# Side-chain swaps in a minibinder against a Pseudomonas transposase

The binder covers a target surface made of an exposed β-strand and the hydrophobic face of the helices that follow it. The target is a Pseudomonas transposase, possibly a single domain of it, and the binder is a 94-residue miniprotein.

Target sequence: MPNIHNCKQCGISLANKYGNARHCSHACRSKTWRQLQTRTISVKLKLTISQFDILKRQAENLNLLINQLIINRATSASGCVHP

Starting binder: GKRLLDRAQFWFQFDPSSNIPYLPVEIEFYEEDGEIWLEVTVYYPSEEYREYAKNAANFIAYHLLANLFPGNKEYIKKSKKYKKKFLKEYKKLQ

Modelled complex:
Amino acid sequence: MPNIHNCKQCGISLANKYGNARHCSHACRSKTWRQLQTRTISVKLKLTISQFDILKRQAENLNLLINQLIINRATSASGCVHP
Amino acid sequence: GKRLLDRAQFWFQFDPSSNIPYLPVEIEFYEEDGEIWLEVTVYYPSEEYREYAKNAANFIAYHLLANLFPGNKEYIKKSKKYKKKFLKEYKKLQ
């Protein structure tokens, strides 16, 4: 299946690549990542140990790894967070 | 020091049909000095997206907490607050 995208970093056509590639090379992918890293917003919130234990129990009950639970809940069908 | 408990990464995009870029997101849970912390980091491409990213980061944090702890009404309240705020920023960027 031909790729219909252009490289996100340099703009060259990706028609000769298959799949959902978004960069023409590792070099362009790395450059995009480096350009993004200096512009960050962080929100830091404290949790109780009890709250973290609840999170672990929820993951166990759903037979999920904790990072899978986090992604599922952060991207749940709110229409505002895309997986 | 800081001890990582878990990490998740994904892309934030409210409207995939728009010209607004997908923003990388990193969510970490970690222990520092006997405390447990949630940290949401949103990456943005230029200063014009800073306020959009700021409100998106807060929305993601409280949206996650509201879904994990639905009995906490404050998380729901703040999730809705920051959803409205990032949508206002989204409209400015259109």

In the starting complex, the binder's third strand pairs with the target backbone from R39 to L47. Its first two strands lie against target F52, L55, I66, I70 and I71, while its first helix reaches target R73, A74 and S76.

All structures are computed, and computation rather than measurement decides whether a swap strengthens, weakens or maintains binding. Swaps always refer to the binder, and each design is compared with the parent sequence, the best one up to that point.

## Design 1: A8F/Y75L

A8F/Y75L reduces predicted binding. Binder F8 touches the same target residues as the alanine, I70 and I71, while neighbouring binder I27 loses target I70, which may indicate crowding. Binder L75 lacks the hydroxyl that bonded to target Q51. Either swap could be responsible, and neither is kept.

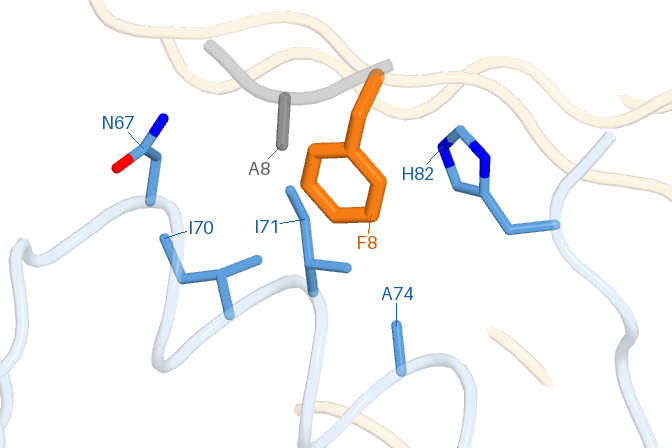
A8F is shown near target I70 and I71, with the old side chain gray, the new one orange and target residues blue. These views use one predicted model apiece and draw its polar contacts as dashes; only those that persist from model to model count as bonds in the text.

## Design 2: F29D/L38D/L65A

F29D/L38D/L65A is predicted to be strongly deleterious. Binder F29 rests against target L47, F52, L55 and I70, whereas aspartate only grazes F52 and I70. Binder D38 keeps its backbone pairing but puts a carboxylate against target L47, and L65A shortens a marginal contact. Burying two charges in a hydrophobic patch is the likely cost.

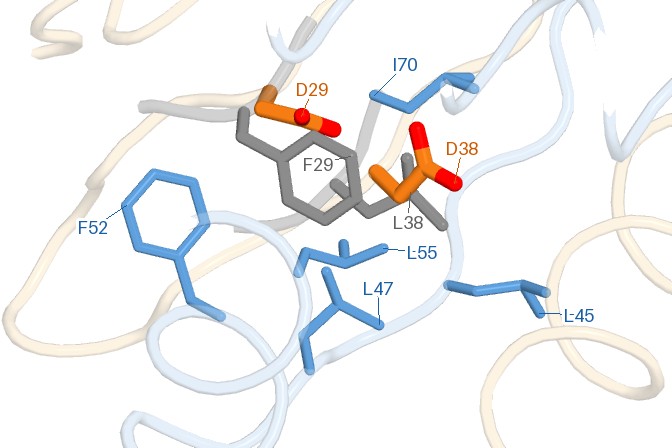
L38D and F29D are shown with target L45, L47, F52, L55 and I70.

## Design 3: K54R

K54R leaves predicted binding essentially unchanged. In the binder's first helix, lysine and arginine both lie against target I41, presumably through their similar aliphatic stems. The parent sequence stands.

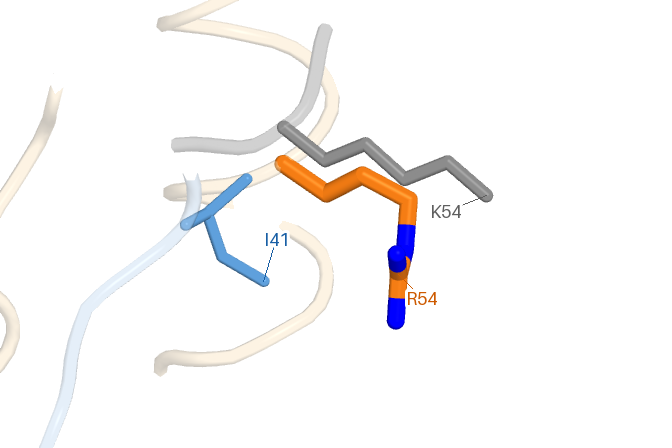
K54R is shown beside target I41.

## Design 4: P45Y/K54E/A57V

P45Y/K54E/A57V is predicted to be neutral. Binder Y45 keeps the loop's backbone hydrogen bond to target R39 and adds contacts with T32 and L36. Binder E54 still touches target I41 despite its reversed charge, and binder V57 joins it there as R50 disengages. The added contacts bring no net gain.

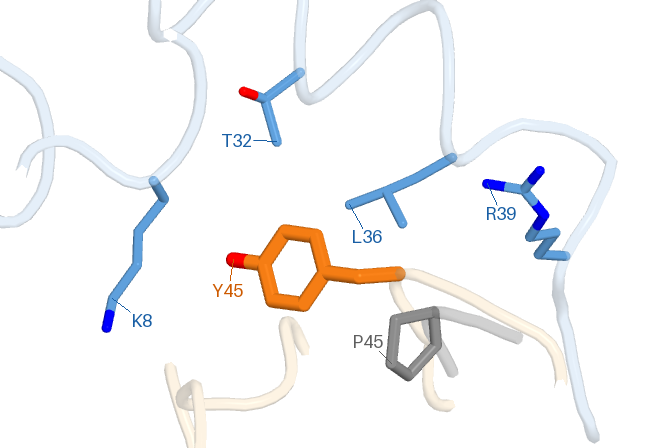
P45Y is shown with target K8, T32, L36 and R39.

## Design 5: P24Y/V42A/F69L

P24Y/V42A/F69L scores about level with the parent sequence. Binder Y24 finds no stable partner, and binder A42 still pairs with target I41 through its backbone. Binder L69 covers target Q51 and I54 as phenylalanine does, suggesting that this loop position does not need a ring.

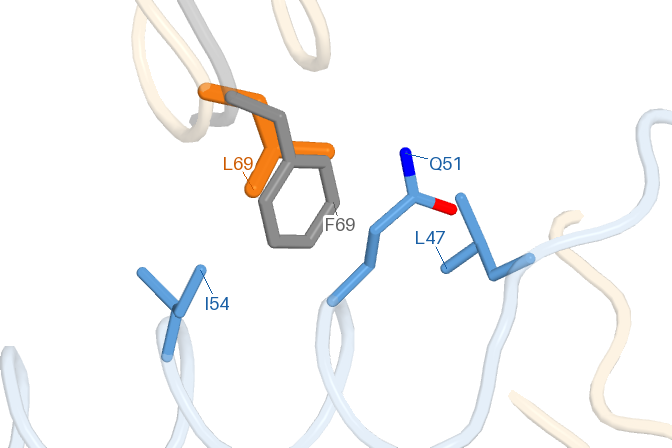
F69L is shown with target L47, Q51 and I54.

## Design 6: D6R

With D6R, predicted affinity is higher. The aspartate, in the binder's first strand, touches target I66 and N67 and hydrogen bonds to the N67 backbone. Arginine retains only I66, but the backbone of binder R7 now bonds to target N67. A longer aliphatic stem probably suits this hydrophobic edge better than a short carboxylate. This design becomes the parent sequence.

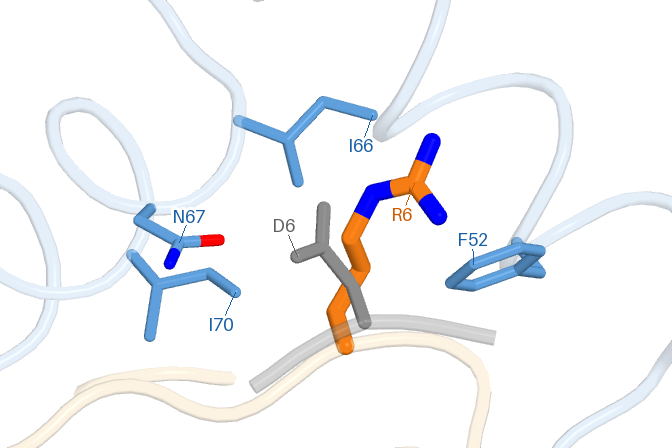
D6R is shown with target F52, I66, N67 and I70.

## Design 7: Q9E/H63R/K91R

Predicted binding is unchanged by Q9E/H63R/K91R. Binder E9 turns a glancing contact into a salt bridge with target R34. Binder H63 bonds to the backbone of target S76, and arginine reaches that of A74 as well. Position 91 stays off the interface. Contacts lost with target C80, V81 and P83 may offset these gains.

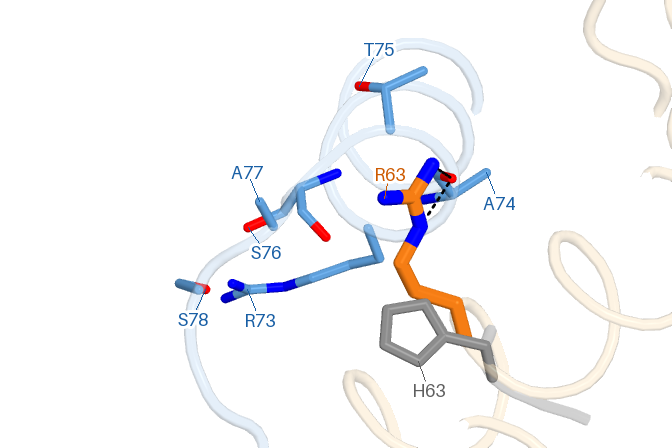
H63R is shown with target residues R73 through S78.

## Design 8: Q9E/E35D/Y43Q

Q9E/E35D/Y43Q is inferior by the score. Here binder E9 forms no salt bridge, while binder D35 preserves the one to target K46. In the third strand, binder Y43 spreads over target R34, Q37 and T40, but glutamine reaches only T38 and T40. Losing the ring's broad surface is a plausible cause, though it is not isolated.

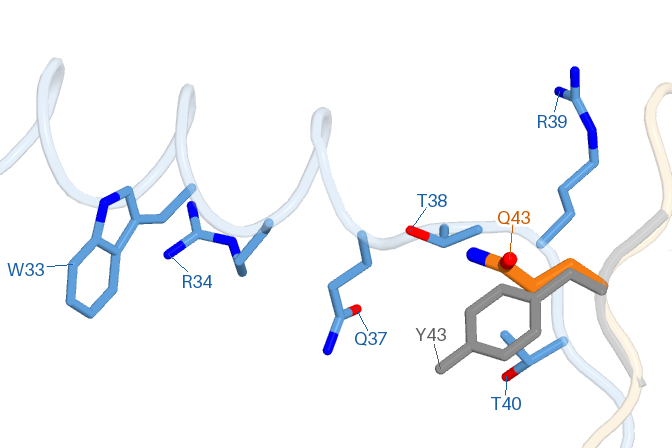
Y43Q is shown with target R34, Q37, T38 and T40.

## Design 9: F12H/F29M/L65I

The combination F12H/F29M/L65I is neutral in the prediction. Binder H12 gives up the contact with target C80. Binder M29 still meets target F52, L55 and I70, losing only L47, and binder I65 adds target L45 to its L47 contact. A large, flexible hydrophobic side chain apparently can stand in for F29, at least in this combination.

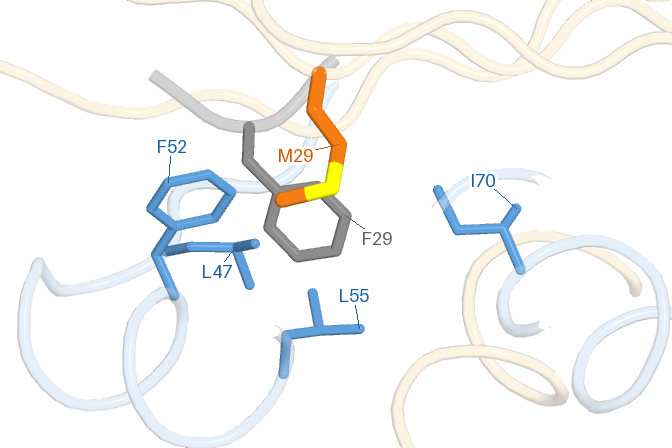
F29M is shown with target L47, F52, L55 and I70.

## Design 10: Q9K/F29Y/P45L

Predicted affinity is lower for Q9K/F29Y/P45L. Binder Y29 keeps target F52 and I70 but trades L47 and L55 for I66, perhaps because its hydroxyl fits poorly in the nonpolar pocket. Binder K9 merely brushes target I71, and binder L45 adds target L36 while keeping the backbone bond to R39. The tyrosine is the likeliest culprit, although the swaps are not separated.

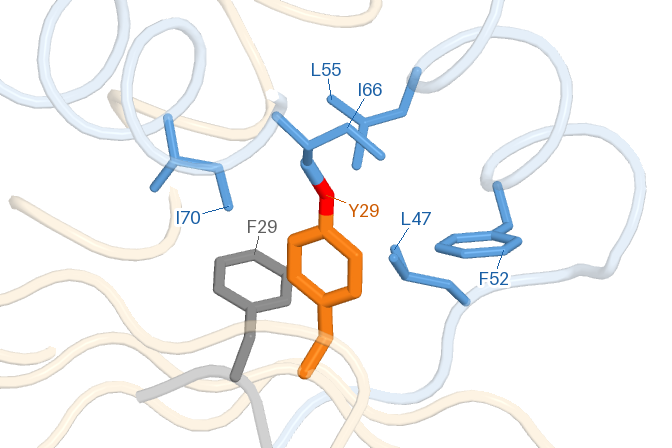
F29Y is shown with target L47, F52, L55, I66 and I70.

## Design 11: A8H/E32P/E47V

A8H/E32P/E47V sharply reduces predicted binding. Binder H8, bulkier and more polar than alanine, retains target I71 but loses I70. Binder P32 abolishes the salt bridge to target K44, which now has the like charge of binder K2 nearby, and proline may also distort the second strand. E47V removes only a faint contact with target R39.

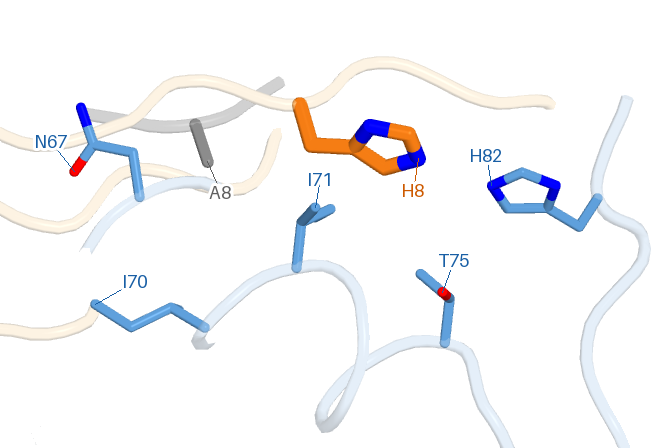
A8H is shown with target N67, I70, I71 and T75.

## Design 12: I20L/L38V/H63R

I20L/L38V/H63R is superior by the score and is carried forward. Position 20 has no lasting target contact before or after. Binder V38 keeps its backbone pairing and touches target L45 as well as L47, while binder A61 and L65 gain target V43 and L45. Binder R63 again bonds to the target backbone at A74 and S76. Since H63R gave no net gain in design 7, closer packing around the strand-favouring valine may contribute, but the credit cannot be divided.

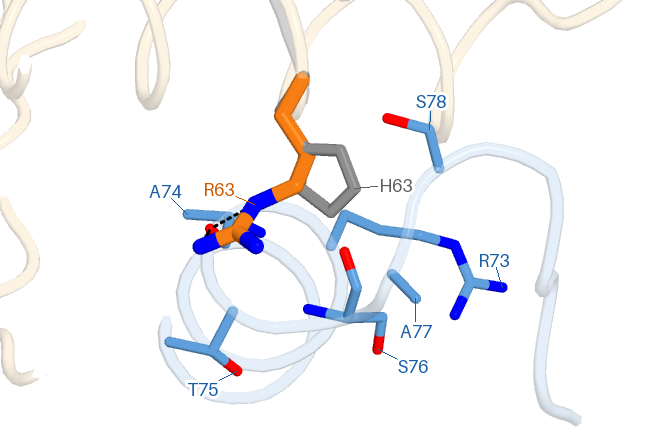
H63R is shown with target R73 through S78, with the old binder superimposed on the new pose.

## Design 13: K54M/Y90R

K54M/Y90R makes no clear difference to predicted binding. Binder M54 rests on target I41 just as lysine does, and position 90 remains away from the target. The I41 contact again seems indifferent to charge, and the swaps are not retained.

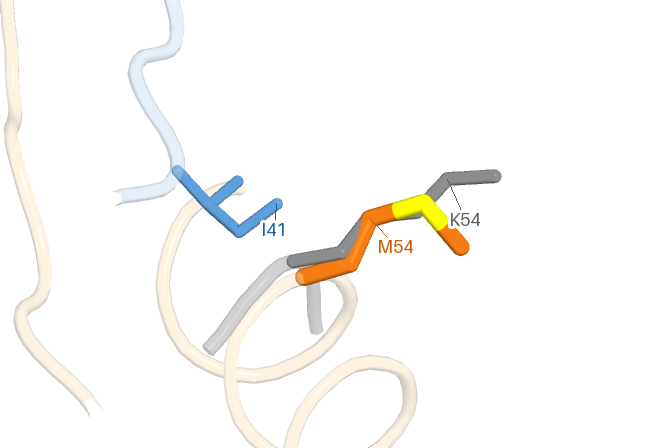
K54M is shown beside target I41.

## Design 14: L5M/E32D/L68M

L5M/E32D/L68M is predicted to be deleterious. Binder M5 preserves the contact with target F52, but binder D32, one methylene shorter than glutamate, loses the salt bridge to target K44. In the first helix, binder M68 holds target L55 and R73 but releases L69, and binder R63 loses target S76. Any of these losses could contribute.

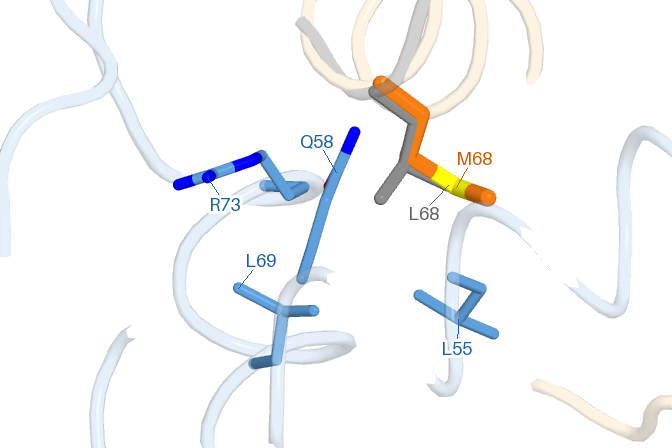
L68M is shown with target L55, Q58, L69 and R73.

## Design 15: L20Q/F29A

For L20Q/F29A, predicted affinity is much lower. Position 20 still has no stable partner, while binder A29 keeps only target I70, losing L47, F52 and L55. The binder shifts, bringing its F69 onto target L47 and L55 and pulling its L5 off target F52. The emptied pocket probably drives this rearrangement.

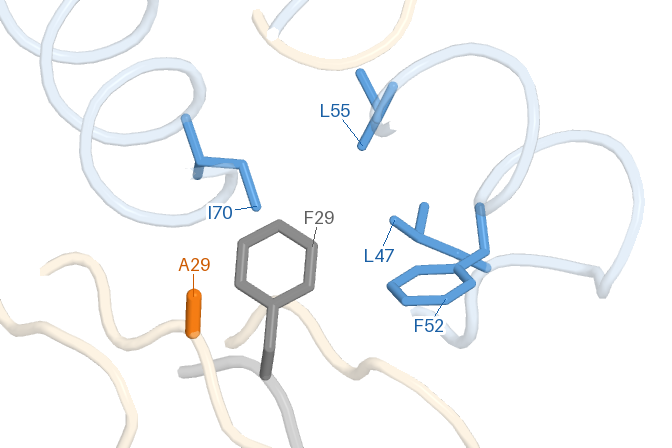
F29A is shown with target L47, F52, L55 and I70.

## Design 16: Q9E/V38I

Q9E/V38I scores below the parent sequence. Binder E9 forms the salt bridge to target R34, and binder I38 keeps the valine's contacts with target L45 and L47. Binder L65 loses target L47, hinting at crowding by the extra carbon, but the contacts do not clearly explain the decline.

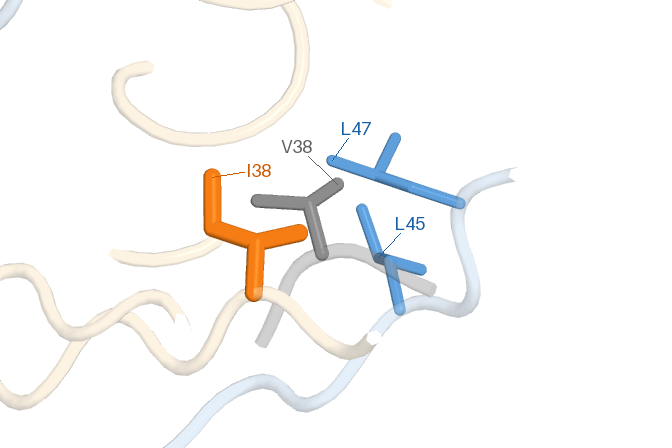
V38I is shown with target L45 and L47.

## Design 17: R6I/K54M

R6I/K54M improves predicted binding and becomes the parent sequence. Where arginine touches only target I66, binder I6 meets F52, I66 and N67, although the bond from binder R7 to target N67 disappears. Binder M54 stays on target I41. As K54M was part of neutral design 13, the gain probably comes from isoleucine extending the hydrophobic cover.

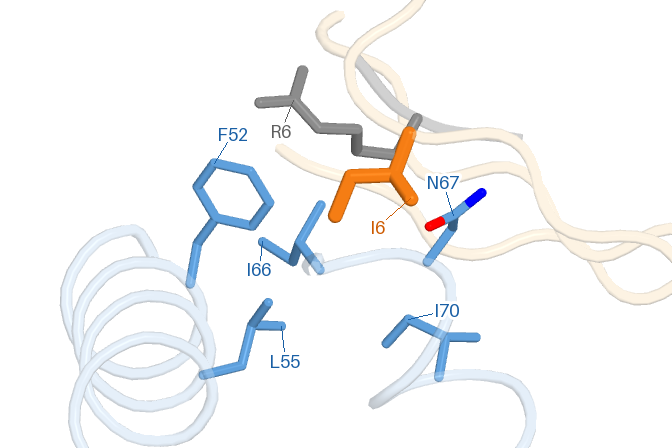
R6I is shown with target F52, L55, I66, N67 and I70.

## Design 18: E47R/N58A/L68F

With E47R/N58A/L68F, predicted binding stays about the same. Binder R47 loses a faint contact with target R39, and binder A58 largely withdraws from target V43. Binder F68 keeps the leucine's partners and adds packing against target Q58 and I70. Gains and losses may cancel, and the swaps are not kept.

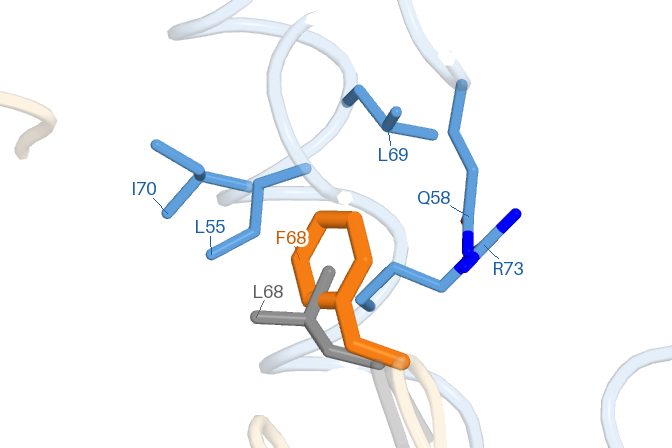
L68F is shown with target L55, Q58, L69, I70 and R73.

## The resulting binder

Design 17 is the best overall, carrying D6I/I20L/L38V/K54M/H63R relative to the start. It is far superior to the starting binder by the score, and its interface is predicted with confidence.

Final binder: GKRLLIRAQFWFQFDPSSNLPYLPVEIEFYEEDGEIWVEVTVYYPSEEYREYAMNAANFIAYRLLANLFPGNKEYIKKSKKYKKKFLKEYKKLQ

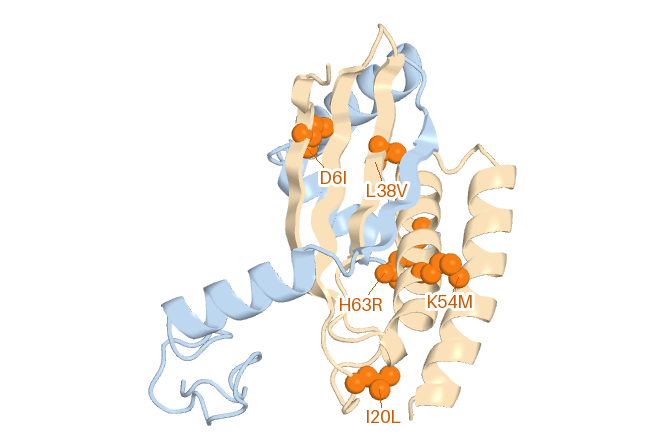
The whole final complex is shown with the target pale blue, the binder pale orange and side chains that differ from the start as orange spheres.

## What the predictions favor on this target

The modelled interface rests on backbone pairing between binder residues 36–44 and target R39–L47, next to a hydrophobic patch formed by target L47, F52, L55, I66 and I70. The predictions favor a large nonpolar side chain at binder position 29, with phenylalanine retained and methionine tolerated. They also favor isoleucine at 6, alanine at 8, valine at 38, and leucine or phenylalanine at 68. Only position 6 has a gain traced to a single swap, so the other preferences are inferred from combinations.

At the rim, the best binder uses E32 and E35 to pair with target K44 and K46, R63 to bond to the target backbone at A74 and S76, and Y75 to bond to target Q51. Its Y43 lies over target T40. Binder position 54 accepts positive, negative and uncharged side chains, and a salt bridge from position 9 brings no evident benefit.

The predictions argue against small or polar residues at binder position 29, a carboxylate at 6 or 38, bulk at 8, and swaps that break the salt bridge to target K44.